# Varying a minibinder against a helix-turn-helix regulator

The starting design was a 63-residue minibinder set against a helix-turn-helix transcriptional regulator from Bacteroidota, possibly a single domain of that protein.

Target sequence: MKLNNPDLKNDKKQTTSGKKESCTKIIQPVQDALYVLSGKWKLPIIISLTYGNKRFSQMAREIPKITDRMLAKELRELEINQLVKRKVYDSIPVMVEYSLTEYGKTLNPAIDELYKWGVQHRKKIIGKD

Starting binder: QPLSKKEQLKQFLRENYPPNSPYGKYVKSFLKEIDEFDDDEDDEDLEFYALAKLDIYDDLLNQ

A model of the two together, with the target as the first chain:
Amino acid sequence: MKLNNPDLKNDKKQTTSGKKESCTKIIQPVQDALYVLSGKWKLPIIISLTYGNKRFSQMAREIPKITDRMLAKELRELEINQLVKRKVYDSIPVMVEYSLTEYGKTLNPAIDELYKWGVQHRKKIIGKD
Amino acid sequence: QPLSKKEQLKQFLRENYPPNSPYGKYVKSFLKEIDEFDDDEDDEDLEFYALAKLDIYDDLLNQ
């Protein structure tokens, strides 16, 4: 995988031991992303929502082993971080639909790269498939 | 004395989903779960969770 940071690709003669400043420029933003997406449930929820807007029960069915309480908590955190939004419909009973925000959709390329790497990793660890 | 948000929610659920309704069993169980919430629980979090549970119950009834 290749990073597109010019400071990391520059032609300066630097040893690996002398590249801690370049390394820091990569570590900090990656840690920021991981902080926002931490836990075992946030990425599965985001992936579910890339396939369309969902009701709570739909996501609960799609994501194995998540409890209703945990799904509600995770969706609230994703909403606070502006990755997910909810739409309340004036029906009986009141219905709530979840979707990715435009900001949330910007994660799609990163998720695709994680998927590609995950497929290769599973082959390496489990063998074929 | 005005009812707390928790008590307002419980009253709403009892009035709209009585025990002899299709949702009655599920809502009875949820009313017990609500009693376990702290009185200091964020009102928005409680309302949000209630809407989520009603969606689950609707899905179960329409399987």

All structures and binding outcomes here were computed, and none was measured.

The binder made contact mainly through its third helix. Its Phe48, Tyr49, Leu51, Ala52 and Ile56 lay against a surface including the target's Phe56, Ala72, Val94 and Val96. Acidic binder residues paired with the target's Arg55, Arg61 and Arg76, and binder Lys53 with target Asp68.

Each variant was built on and compared with the reference, meaning the best design up to that point.

## 1. A52G

With A52G, the design was expected to be a stronger binder and became the reference. Binder Ala52 had rested on target Phe56, which glycine only grazed. Losing the methyl may have let the helix settle differently, since binder Tyr17 gained a hydrogen bond to the backbone of target Val94, and binder Glu41 a salt bridge to target Arg69.

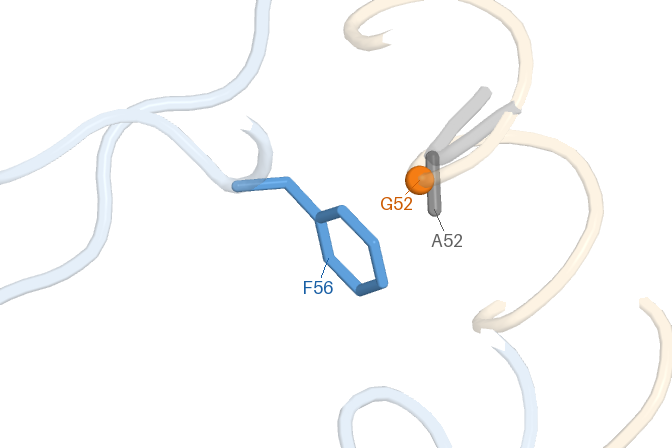
A52G beside target Phe56, with the old side chain gray, the new one orange and target residues blue. Here and below, any dashes link polar atoms that lie close in one sampled model; a bond that most other predictions lack is treated as absent in the text.

## 2. Y49F

Y49F gave what was expected to be a weaker binder. Phenylalanine kept binder Tyr49's contacts with the target's Asp68 and Arg69 but lost Ala72, and binder Tyr17's hydrogen bond disappeared. The hydroxyl may have helped seat the ring beside these charged residues.

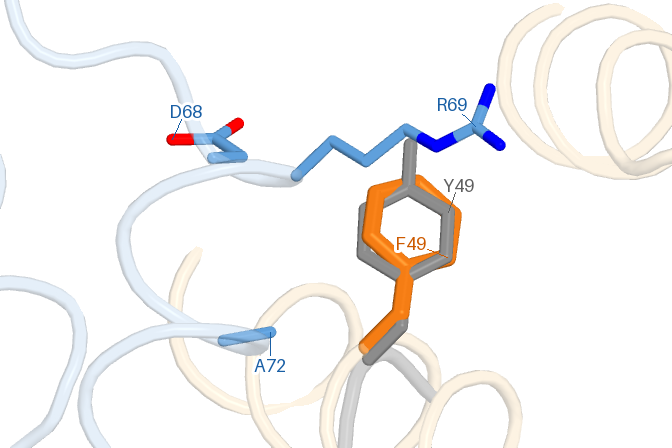
Y49F with the target's Asp68, Arg69 and Ala72.

## 3. E41K/D55S

A much weaker binder was expected from E41K/D55S. Reversing the charge of binder Glu41 ended its pairing with target Arg69. Serine kept binder Asp55's hydrogen bonds to target Ser57 but lost the salt bridge to target Arg55 and the contacts with target Phe56. Either substitution could have been responsible.

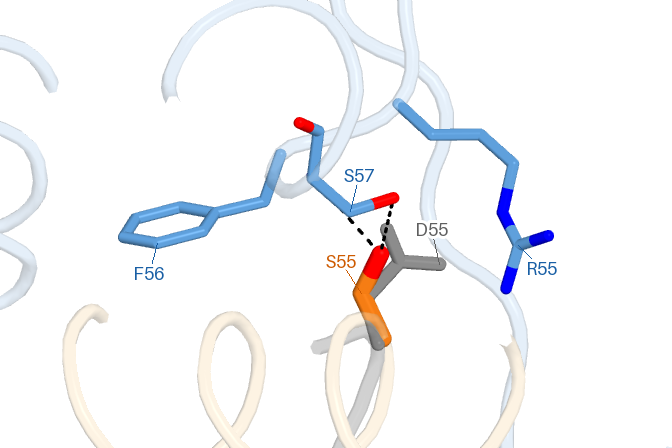
D55S with the target's Arg55, Phe56 and Ser57.

## 4. N16E/D55L

N16E/D55L was expected to be a far weaker binder. Binder Asn16 had touched target Ile92, but the variant could not be placed reliably, so its contacts were unknown. Leucine cannot supply aspartate's charge or side-chain hydrogen bonds, a plausible cause that was not isolated.

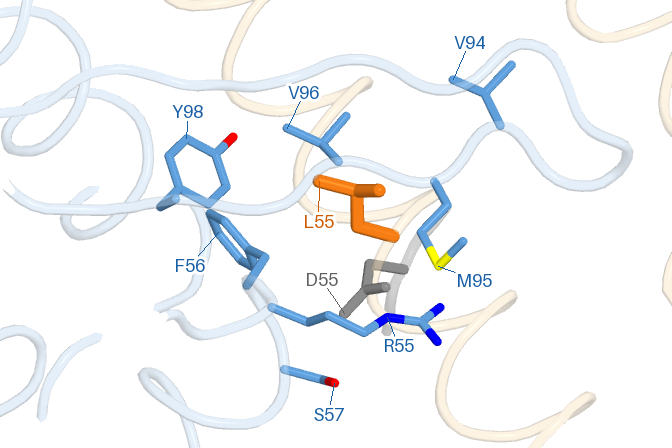
D55L overlaid on the earlier design's pose, near the target's Arg55, Phe56 and Ser57.

## 5. K53H

K53H alone made the design a much weaker predicted binder. Binder Lys53 had lain against target Asp68 and formed a salt bridge with it. Histidine, shorter and mostly neutral, scarcely reached that residue, suggesting a need for length and positive charge.

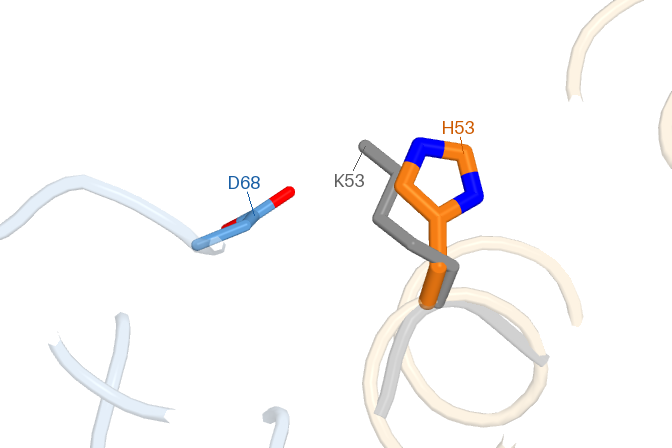
K53H beside target Asp68.

## 6. L54I/D58T

L54I/D58T was expected to be a stronger binder, and both substitutions were carried forward. Binder Leu54 had made no consistent contact, whereas isoleucine reached target Val94. Threonine gave up binder Asp58's salt bridge to target Arg55 and most of its contact with target Pro93. The new hydrophobic contact may have outweighed those losses.

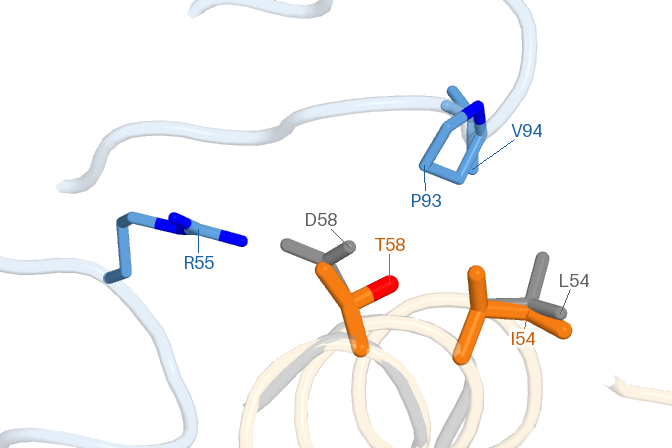
L54I/D58T with the target's Arg55, Pro93 and Val94.

## 7. Y49N/D55Y

The Y49N/D55Y variant was expected to be a far weaker binder, and its position on the target was uncertain. It removed the binder ring that covered the target's Asp68, Arg69 and Ala72, and put a bulky neutral ring where an acid had faced target Arg55. Both changes may have contributed.

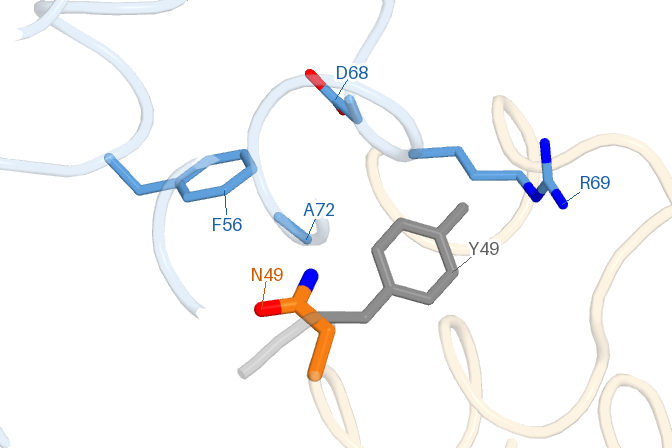
Y49N with the target's Phe56, Asp68, Arg69 and Ala72.

## 8. F37M/F48M

F37M/F48M was expected to be about as strong a binder as the reference, which was retained. Binder Met37 still touched target Arg69. Binder Met48 kept the target's Ala72, Leu75 and Arg76, trading Glu79 and Arg86 for Tyr98, while the binder's Asp42 and Asp45 lost salt bridges to target Arg76. Neither aromatic ring appeared essential.

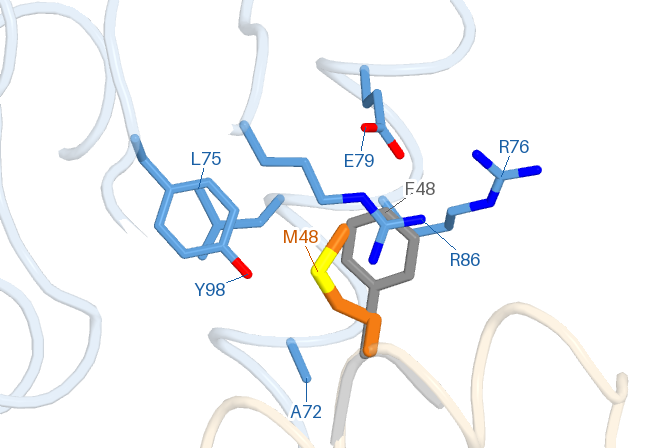
F48M with the target's Ala72, Leu75, Arg76, Glu79, Arg86 and Tyr98.

## 9. E47D/T58L

For E47D/T58L, the expectation was a much weaker binder. Aspartate preserved binder Glu47's salt bridge to target Arg86, and leucine leaned on target Pro93, which binder Thr58 had only brushed. These contacts did not explain the decline.

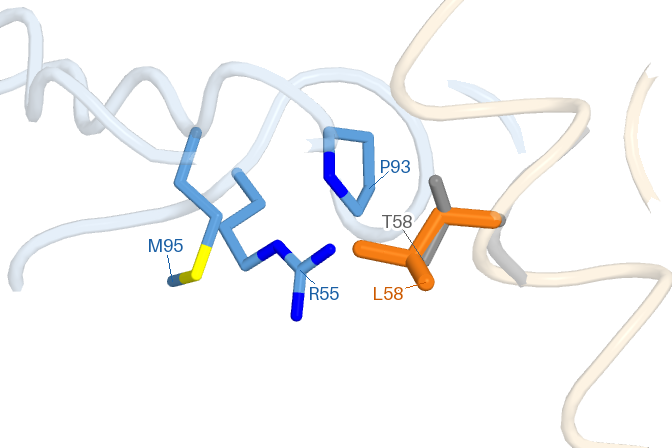
T58L with the target's Arg55, Pro93 and Met95.

## 10. D55R

D55R was expected to be a far weaker binder. No dependable arrangement of the complex emerged. Binder Asp55 had paired with target Arg55 and hydrogen-bonded to target Ser57, so a long positive side chain probably brought repulsion and crowding. This variant isolated the position's sensitivity.

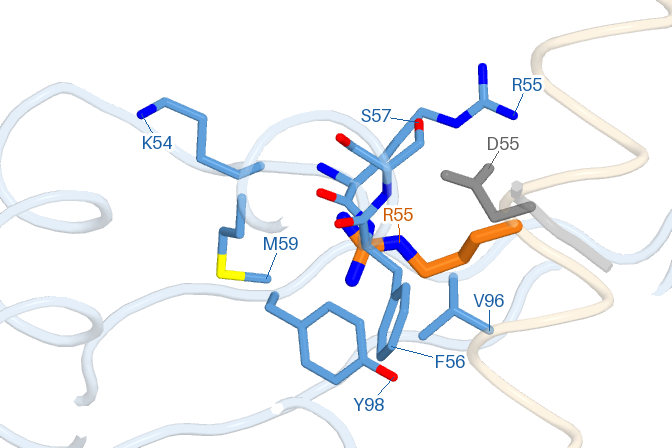
D55R overlaid on the earlier design's pose, near the target's Lys54, Arg55, Phe56 and Ser57.

## 11. Y17F/E47P

Y17F/E47P produced a weaker predicted binder. Phenylalanine stayed on target Pro93 but lacked binder Tyr17's hydrogen bond to the backbone of target Val94. Proline removed binder Glu47's salt bridge to target Arg86 and may have strained the helix. Their separate costs were unknown.

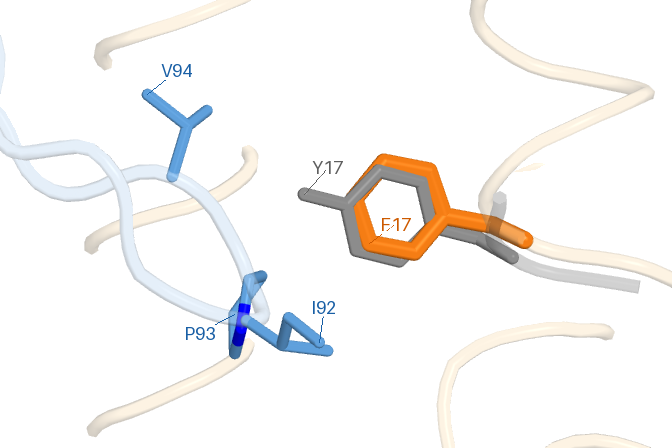
Y17F with the target's Ile92, Pro93 and Val94.

## 12. Y17L/D55S

A far weaker binder was again expected with Y17L/D55S. Binder Leu17 touched target Pro93 without the hydrogen bond to Val94, and binder Ser55 held target Ser57 without the salt bridge to Arg55. Binder Asp59 picked up that arginine, apparently without making up the difference.

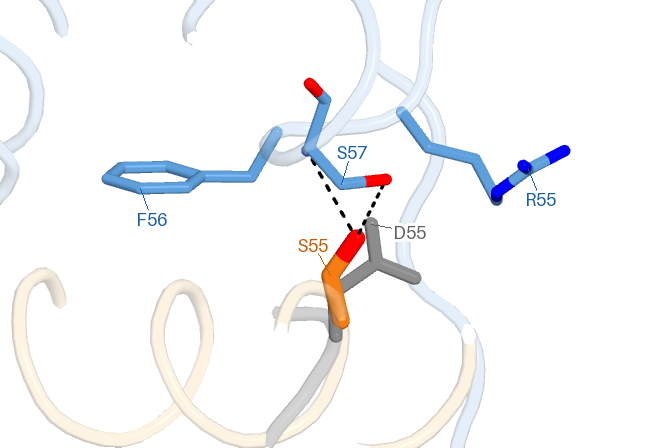
D55S with the target's Arg55, Phe56 and Ser57.

## 13. F37I/F48I

F37I/F48I was expected to be a stronger binder and took over as the reference. Binder Ile37 drew back from target Arg69, and binder Asp45 switched its salt bridge from target Arg76 to Arg69. Binder Ile48 retained the target's Ala72, Leu75, Arg76 and Arg86 but lost Glu79. Compact, branched side chains may have fitted better, though neither was tried alone.

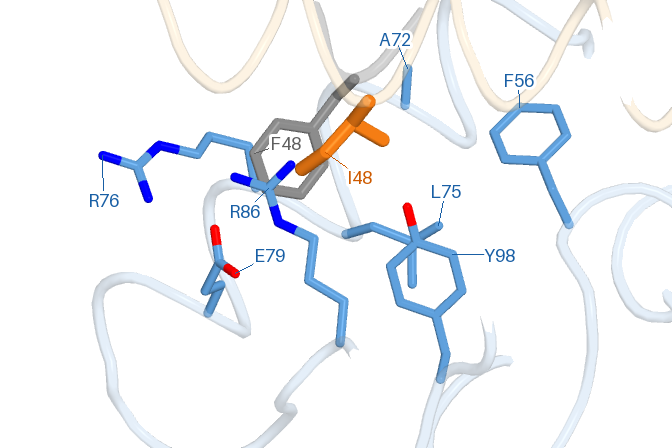
F48I with target residues including Ala72, Leu75, Arg76, Glu79 and Arg86.

## 14. E44Y/D55A

With E44Y/D55A, the design was expected to be a much weaker binder. Tyrosine still lay on target Arg76 but lost binder Glu44's salt bridge to target Arg86. Binder Ala55 merely grazed target Ser57, with no salt bridge or hydrogen bonds. Removing two acids from this arginine-rich interface probably explained the result.

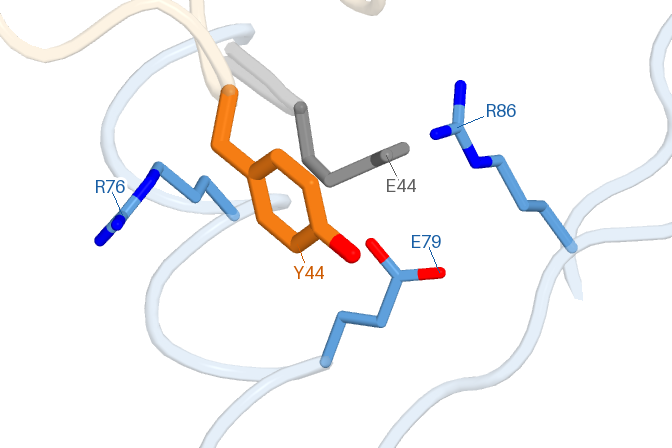
E44Y with the target's Arg76, Glu79 and Arg86.

## 15. Y17W

Y17W was expected to be a far weaker binder. Tryptophan kept binder Tyr17's contact with target Pro93 but not its hydrogen bond to target Val94, and binder Tyr23 also left that proline. As with phenylalanine and leucine, hydrophobic contact seemed a poor replacement for the hydroxyl.

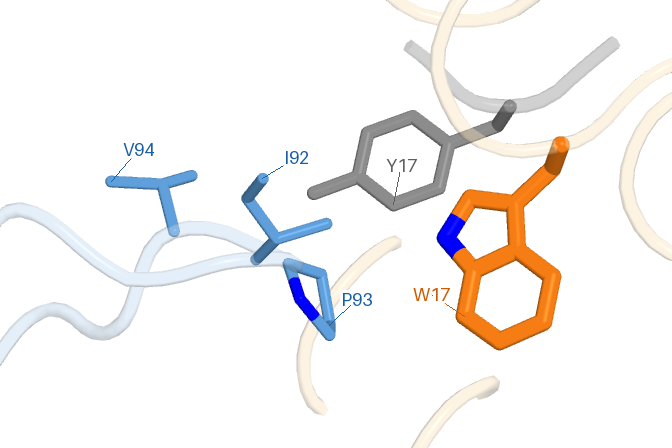
Y17W with the target's Ile92, Pro93 and Val94.

## 16. L3M/L51Y

L3M/L51Y yielded what was expected to be a stronger binder, and both substitutions were kept. Binder position 3 had no consistent target contact before or after. Tyrosine preserved binder Leu51's contacts with the target's Val94 and Val96 and added Val88. Wider coverage of these strand valines was the likelier explanation, although it was not isolated.

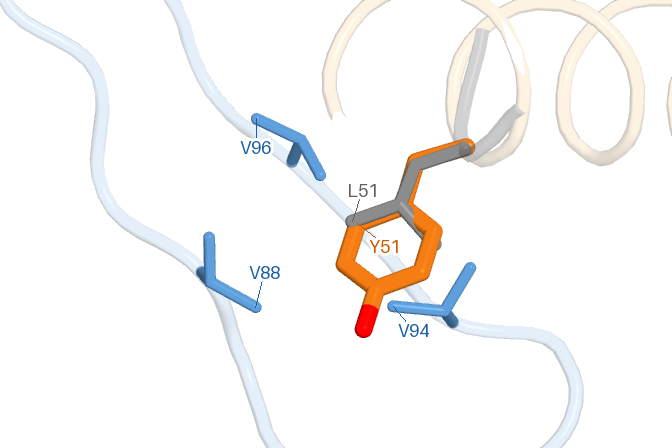
L51Y with the target's Val88, Val94 and Val96.

## The resulting design

The best design carried L3M/F37I/F48I/L51Y/A52G/L54I/D58T. It was expected to be a much stronger binder than the start, and its interface was modelled with confidence.

Final binder: QPMSKKEQLKQFLRENYPPNSPYGKYVKSFLKEIDEIDDDEDDEDLEIYAYGKIDIYTDLLNQ

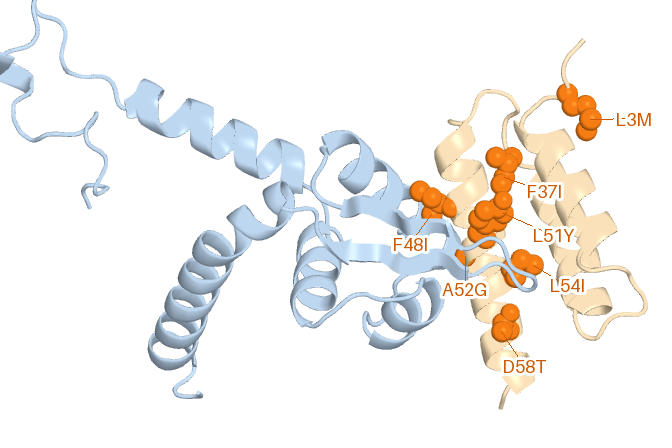
The final complex, with the target pale blue, the binder pale orange and side chains that differ from the start as orange spheres.

## What the predictions favored

The predictions favored a helix held by specific polar contacts. Binder Asp55 supplied a short acid for the target's Arg55 and Ser57, and every variant replacing it fared far worse. Binder Lys53 offered a long positive side chain to target Asp68. Tyrosine was preferred at binder position 17, bonding to the backbone of target Val94, and at position 49, beside the target's Asp68, Arg69 and Ala72.

In the best design, binder Ile48 covered the target's Ala72 and Leu75, the binder's Tyr51 and Ile54 met the target's valines, and binder Ile56 lay on target Phe56. Glycine was preferred to alanine at binder position 52. Binder acids at 41, 42, 44, 45, 47 and 59 complemented the target's basic residues, although the acid at 58 could be spared.

The predictions argued against neutral or positive replacements for binder Asp55, histidine at 53 and loss of the hydroxyl at 17 or 49. Lysine at 41, tyrosine at 44, proline or aspartate at 47 and leucine at 58 also warranted caution, though each was tried only alongside another substitution.